How can a small helical protein grip a surface where oily patches lie among charges of both signs? The site on the type I-C CRISPR-associated protein Cas7/Csd2 posed this problem: valine, isoleucine and leucine side chains sat beside acidic and basic groups, which are costly to bury without a partner.

Target sequence: MTTIKNRYDFVFLFDVKDGNPNGDPDFDNMPRTDEETNHGLVTDVCIKRKIRNYVQLLKGLKSPYDIFIREGNVLNTIIDGKRAETDKKEEDEKKAVKLGRDEMCNQYFDIRTFGAVMSTSDMKADDDSSEEKAEEGGKGKKSKKKDSKKKIKGLSVVRGPVQLTFARSIDPVDAKSHSLTRCCVTTKDENKNGHTNTIGNKNTVSYGLYRMHGFISATDAAKTRFSEEDKEILFNAIINAFENDHAAARGEMNPRALIVFKHESPLGNARAGQLFDLIQVNKKEGVEFPRSFGDYKVTSKEEIEAVLKNRFPNVTVKELI

The starting design was a 63-residue minibinder that met the site with two helices: SKAKRKARKEYKKKMKKLKKEFYKVMRKFEEEGDYESLEMIKEQYQEYKDLMYQAFLDLMDRL

Modelled complex:
């Protein structure tokens, strides 16, 4: 398992037809949009969820590809359990925390990739401590503090090497609500409980092509030991995000492009914005209402490579789809 | 239906509990002035909210 040594920046294009790529619980599960412009939005959290779900299916929740943030996991229970294990291995509190943090990165793909906050704090427990001396810290006489009172709660914070932006649609989208509940209410209970209409609605985007940017830091990868294999799994999870997402994928959701810039140096050889600007995604001439990916023109790999050779010779590009 | 109302009540209860747990950590980072960790825990809170919401939607589809 070789930790990555290079910085990567990438562009992901995907589209939706008659589907809901990311519903908003605060607006009756309507597709998320920028209210000012009606551009569609898909949060980075939503994409990370799809990545996590794919890795769970692919690897079966087995170390080193376990998933920390998933249904059935209780965040504080897992964190405190790991801390209890490492407290037995290391007398020094800082060393026990560091060991536990490193073990969590090793076990969980999503922590190693995206990071996690593993701090736990209970203001009530800290305030109700019967012995104020437990807050002073130390070894020797005060070793009881490690057994009953801890200065550091949990396992600290891990910054992950992979960052994603929101995905934003290229053009404004038409988000619609399709009622699946009968409009003719014949009972007082049904009419009084109008909430069922909201839950019975199917909310869709007619068509939207979305663009998301991603970043992979070599220096942060060194801290979590994010590997070349982890990178391959990440990109495969992005490409396959929609194939097994039945609950959220009514209608068609498809990957359309994944364009990856590899920097020769760990800190990078070009600003990400300059690389992303090389990729233009525009409606074809004469298209008023885009309805398919074929209605868009995307900068070709050959055009991108020509600019890279001239302006950014230490950056290479791959099209993974 | 009665099953759907029970599921919604349980979901709301779980969301309130989740909020209390995450806000304790958020207040800690805010008081310490650790705004990078504060932004990270806010994102993590959103991840758990979305996870629980999707599980709720899946349950409602089955009922």
């Amino acid at each position: 398992m070789t930790t990555i040594k290079n910085r990567y920046d990438f562009v992901f294009l995907f589209d939706v037809k008659d589907g809901n790529p990311n519903g908003d619980p605060d607006f009756d599960n309507m597709p998320r949009t920028d209210e000012e412009t009606n551009h569609g939005l898909v949060t980075d959290v939503c994409i990370k969820r799809k990545i996590r779900n794919y890795v769970q299916l692919l690897k079966g929740l087995k170390s080193p590809y376990d998933i920390f943030i998933r249904e059935g996991n209780v965040l504080n229970t897992i964190i405190d359990g790991k801390r209890a294990e490492t407290d037995k291995k290391e007398e020094d509190e800082k060393k026990a925390v560091k060991l536990g943090r490193d073990e969590m990165c090793n076990q969980y793909f999503d922590i190693r990739t995206f990071g996690a906050v593993m701090s736990t704090s209970d203001m009530k427990a800290d305030d109700d401590s019967s012995e104020e001396k437990a807050e002073e810290g130390g070894k020797g006489k005060k070793s009881k503090k490690k057994d009953s009172k801890k200065k550091i709660k949990g396992l600290s914070v891990v910054r992950g090497p992979v960052q994603l932006t929101f995905a934003r649609s290229i053009d404004p989208v038409d988000a619609k609500s399709h009622s699946l509940t009968r409009c003719c209410v014949t009972t007082k209970d049904e009419n009084k409980n109008g909430h069922t209409n909201t839950i019975g609605n199917k909310n869709t985007v007619s068509y939207g092509l979305y663009r998301m940017h991603g970043f992979i830091s070599a220096t942060d990868a060194a801290k979590t030991r994010f590997s070349e294999e982890d990178k391959e799994i990440l990109f495969n999870a992005i490409i396959n995000a929609f194939e097994n997402d039945h609950a959220a994928a009514r209608g068609e959701m498809n990957p359309r492009a994944l364009i990856v810039f590899k920097h020769e140096s760990p800190l990078g050889n070009a600003r990400a914005g300059q690389l992303f600007d090389l990729i233009q995604v525009n409606k074809k001439e004469g298209v008023e209402f885009p309805r398919s990916f074929g209605d868009y023109k995307v900068t070709s790999k050959e055009e991108i490579e020509a600019v890279l050779k001239n302006r950014f010779p230490n950056v290479t590009v791959k099209e993974l789809i | 239906s009665k099953a759907k109302r029970k599921a919604r009540k349980e979901y709301k209860k779980k969301m309130k509990k989740l909020k209390k747990e995450f806000y304790k950590v958020m207040r800690k980072f805010e008081e310490e002035g650790d705004y990078e960790s504060l932004e990270m825990i806010k994102e993590q809170y959103q991840e758990y909210k979305d996870l629980m919401y999707q599980a709720f939607l899946d349950l409602m589809d089955r009922l």

All structures were computed rather than measured, and the effect of each replacement was inferred from how a predictive model rated the interface. Each step was compared with the baseline, the best design up to that point.

## Step 1: F29→L and S37→D

The predicted effect of F29→L with S37→D on binding was unfavorable. On the binder's first helix, F29 had rested against target V117 and V157, whereas leucine found no steady partner. On the second, D37 gained a salt bridge to target R159 and packing against V157. The lost aromatic packing may have outweighed these gains, though neither replacement was tested alone.

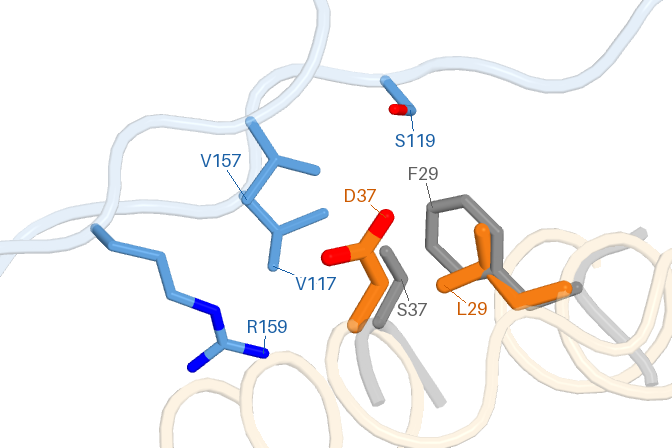
S37→D and F29→L near target V117, V157 and R159, with old side chains gray, new ones orange and target residues blue. Here and below, any dashes link polar atoms that lie close in one sampled model; some don't hold up in repeat predictions, and the text doesn't count them.

## Step 2: Q46→I

The Q46→I variant was predicted to bind about like the baseline. Although more hydrophobic, isoleucine lost the glutamine's contact with target V45. Contacts elsewhere came and went, with the binder's first helix gaining target T120 and S121. The starting design remained the baseline.

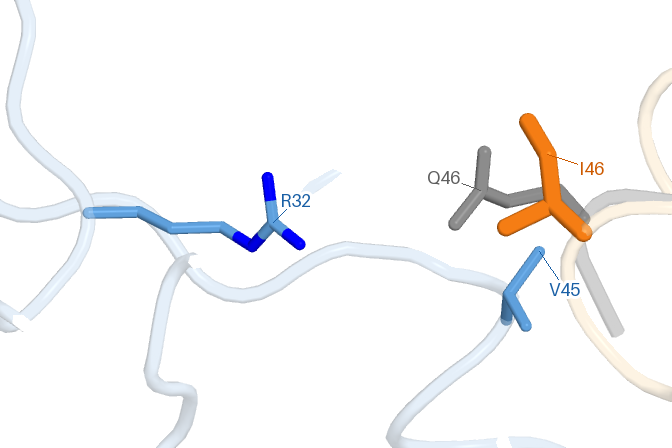
Q46→I with target R32 and V45.

## Step 3: F22→E and Q44→V

The binder bearing F22→E and Q44→V was predicted to engage the target far less tightly than the baseline. Binder Q44, midway along the second helix, had lain against target I69 and V117 and hydrogen-bonded to the V117 backbone. Valine touched target A116 and V117, but its side chain could make no such bond. That loss was a plausible cause, although E22 also gave up a marginal contact with target L75.

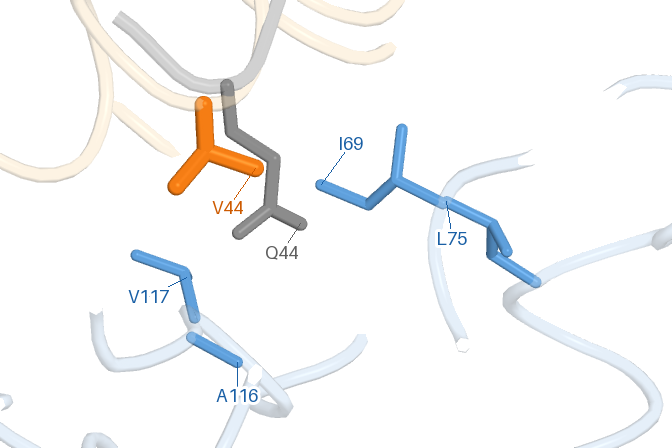
Q44→V with target I69, L75, A116 and V117.

## Step 4: A55→S and L57→N

With A55→S and L57→N swapped in, predicted binding ended up much like the baseline's. Late in the binder's second helix, S55 turned a glancing contact with target E71 into a hydrogen bond, while N57 lost a faint touch on target N29. The added bond brought the pair no net benefit, and neither replacement was kept.

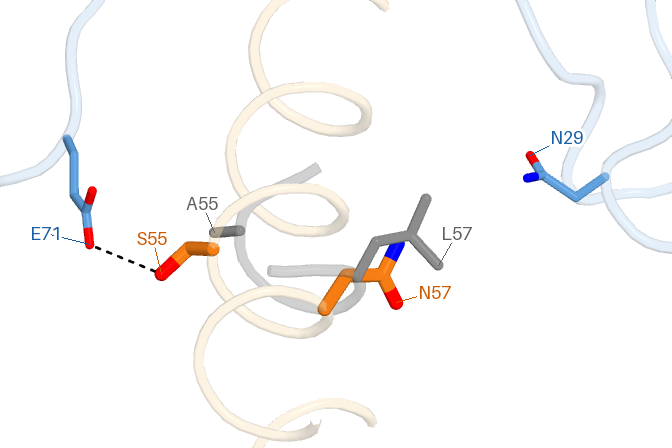
A55→S and L57→N with target N29 and E71.

## Step 5: F22→Y and D61→E

The computed effect of F22→Y with D61→E was neutral. Tyrosine grazed target L75 just as phenylalanine had, and neither acid at binder position 61 had a steady partner. Both were conservative changes away from the heart of the interface, and the baseline stood.

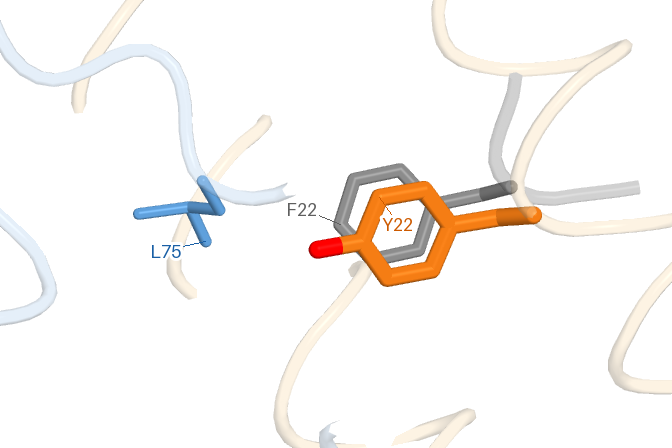
F22→Y with target L75.

## Step 6: Q46→E and A55→T

The variant with Q46→E and A55→T was a stronger predicted binder and became the baseline. Binder T55 settled against target E71, which alanine had hardly reached. Binder E46 loosened its contact with target V45, while neighboring E47 gained a salt bridge to target K48. Fuller packing or extra negative charge near a basic target helix could have helped, but the two contributions could not be separated.

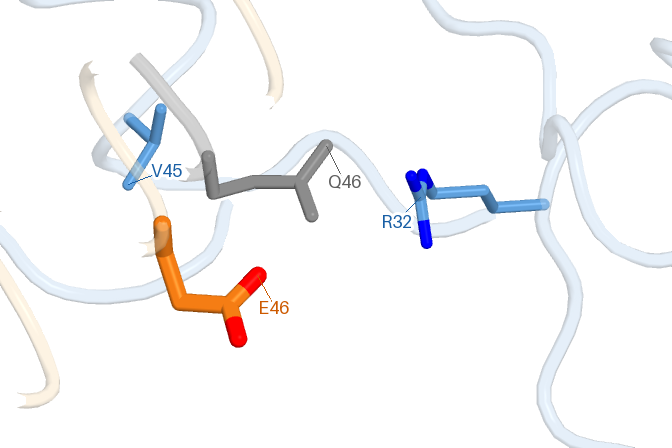
Q46→E with target R32 and V45.

## Step 7: Y48→V

The binder bearing Y48→V engaged the target more tightly in the prediction, and the replacement was carried forward. Tyrosine had leaned on target I69 and L75, which the smaller valine only brushed. The contacts did not explain the gain, though the bulky ring may have been an awkward fit.

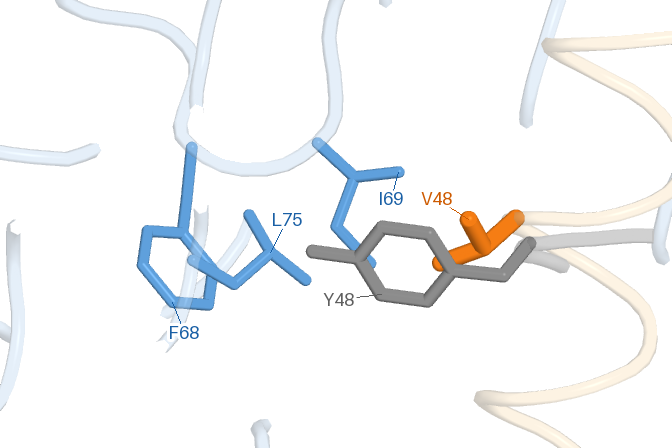
Y48→V with target F68, I69 and L75.

## Step 8: E46→A and L51→F

Swapping in E46→A and L51→F left modelled binding about the same, so neither was adopted. Binder L51 had touched target R49, I69, R70 and E71; phenylalanine traded the last for R52 and N53. Alanine, like glutamate before it, only skimmed target V45. A broader footprint did not translate into an advantage.

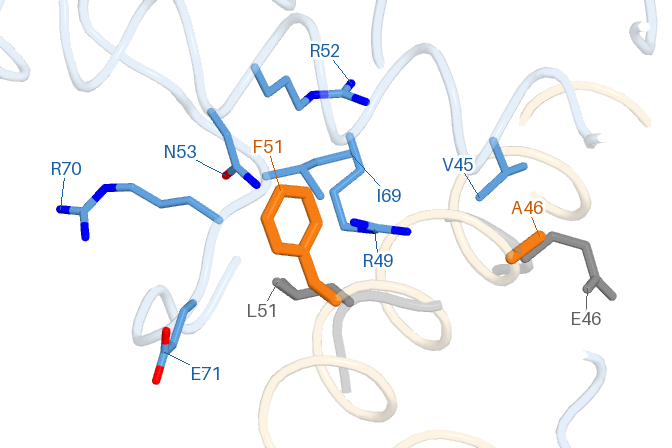
L51→F and E46→A with target V45, R49, R52, N53, I69 and R70.

## Step 9: K24→A and E47→Q

K24→A with E47→Q had essentially no predicted effect on binding, and the baseline held. Binder K24 gave up a salt bridge to target D126. Binder E47 had paired with target K48 and R52, whereas glutamine hydrogen-bonded to R52 and lay against V45 and I69. A neutral polar group of similar shape apparently could stand in for the charge.

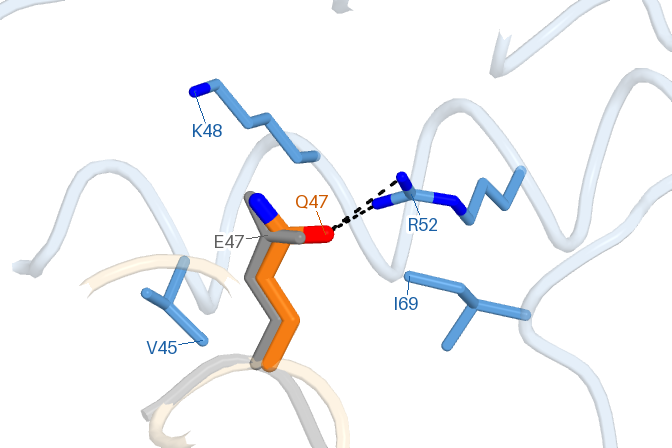
E47→Q with target V45, K48, R52 and I69.

## Step 10: V25→N and Q44→V

The variant with V25→N and Q44→V was a far weaker predicted binder than the baseline. Valine again lost the hydrogen bond to the target V117 backbone and the contact with I69, while N25 lost light contacts with target S119 and S121. Binder E36 also parted from target R159. Two large drops sharing Q44→V suggested that the glutamine mattered, although it was never replaced alone.

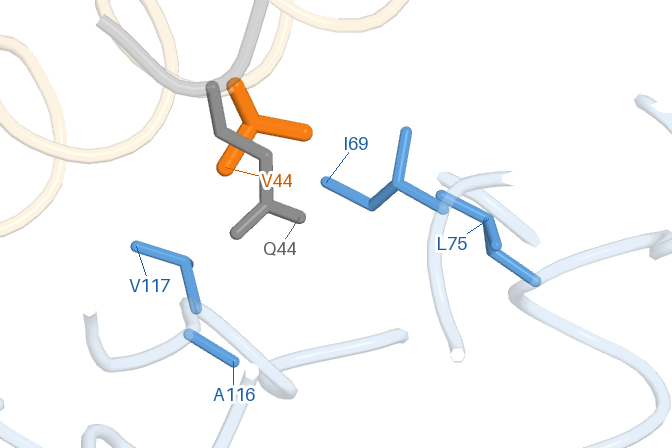
Q44→V with target I69, L75, A116 and V117.

## Step 11: V25→L and L51→G

The binder bearing V25→L and L51→G was expected to hold the target about as tightly as the baseline, which stayed in place. Glycine erased the packing at binder position 51, while L25 made fuller contact with the target loop from S119 to S121. Binder D50 and Q54 also engaged target R49. Either these gains offset the loss, or L51 contributed less than its contacts implied.

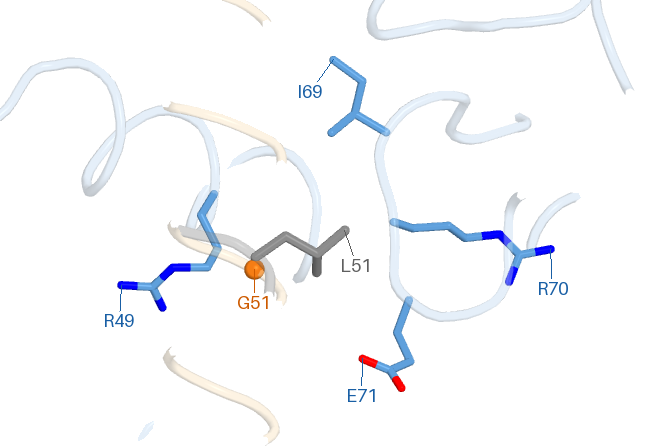
L51→G with target R49, I69, R70 and E71.

## Step 12: M40→W and E47→W

With M40→W and E47→W swapped in, the design ended up a far weaker predicted binder. Binder M40 had covered target V117 and V157, and E47 had bridged to target K48 and R52. The variant could not be placed reliably on the target, so its contacts were unknown. Crowding by one or both large rings was a reasonable guess.

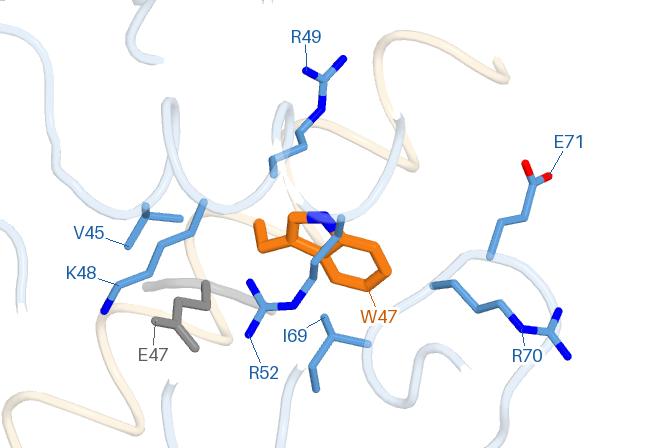
E47→W with target V45, K48, R49, R52 and I69.

## Step 13: K28→A and E43→H

The predicted effect of K28→A with E43→H was favorable, and both joined the baseline. Binder E43 had formed a salt bridge with target K48 but sat close to the like charge of D44. Histidine instead hydrogen-bonded to target D44 and rested on V45. Binder K28 had only grazed target T120, whereas A28 nestled against K151 and I152, and binder F29 reached I152 too. Each replacement may have eased a charge repulsion, so the credit belonged to the pair.

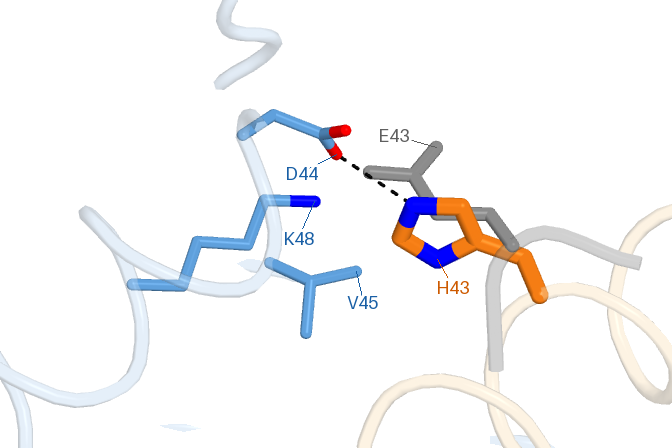
E43→H with target D44, V45 and K48.

## Step 14: S37→G and E47→D

The variant with S37→G and E47→D was about level with the baseline in computed binding and was not retained. The shorter aspartate preserved the salt bridges to target K48 and R52 but lost the packing against V45 and I69. Glycine, like serine, scarcely touched target V117. Polar contact at binder position 47 seemed to matter more than exact length.

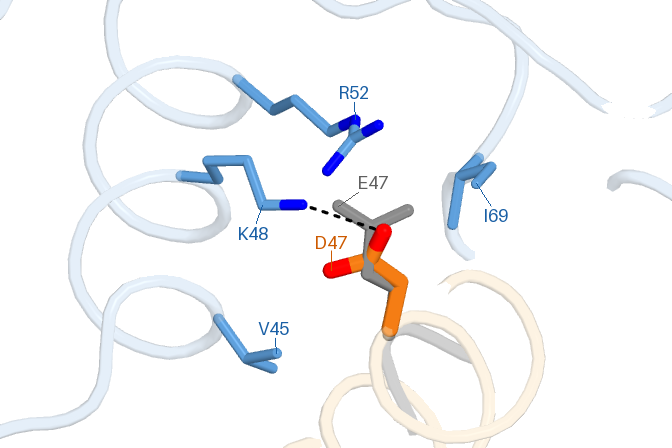
E47→D with target V45, K48, R52 and I69.

## Step 15: E32→A and L57→K

The binder bearing E32→A and L57→K was predicted to engage about as tightly as the baseline, and neither replacement was kept. Both positions stayed at the fringe, 32 near target I152 and 57 near target N29, which probably explained their tolerance of altered charge.

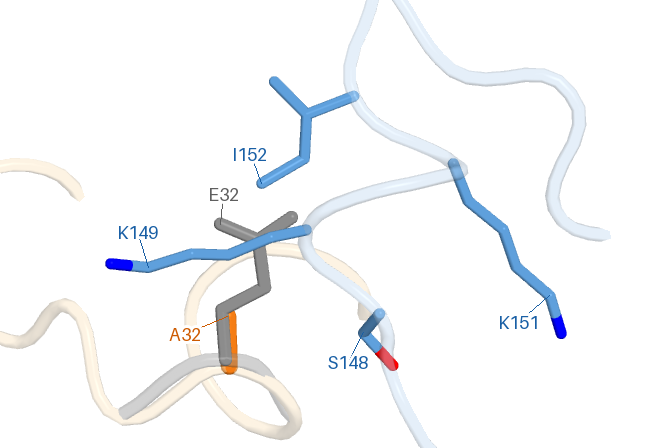
E32→A with target S148, K149, K151 and I152.

## The resulting design

The best design was the baseline set in step 13, carrying K28→A, E43→H, Q46→E, Y48→V and A55→T. Its predicted binding was far better than the starting design's, and its interface was modelled with confidence.

Final sequence: SKAKRKARKEYKKKMKKLKKEFYKVMRAFEEEGDYESLEMIKHQYEEVKDLMYQTFLDLMDRL

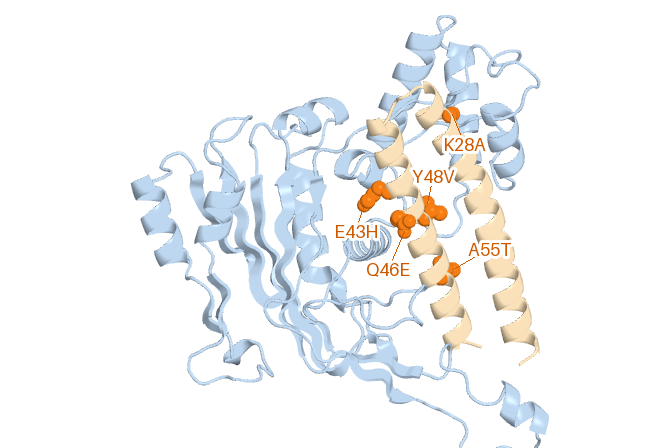
The final complex, with the target pale blue, the binder pale orange and side chains that differ from the start as orange spheres.

The predictions favored a binder that covered target V117 with hydrophobic F29, M40 and I41, and reached that residue's backbone with a glutamine at 44. Around this center, binder E36 paired with target R159, while position 47 accepted glutamate, aspartate or glutamine facing target R52. The preferred design also had valine at 48, threonine at 55 against target E71, histidine at 43 beside target D44, and a small residue at 28 against target K151 and I152. Of these four, only the valine was tested alone.

The predictions argued against the combinations that put valine at 44, tryptophans at 40 and 47, or leucine at 29 with aspartate at 37. Overall, they favored side chains matched to the local space, charge and hydrogen-bonding partners over those that simply touched more of the target.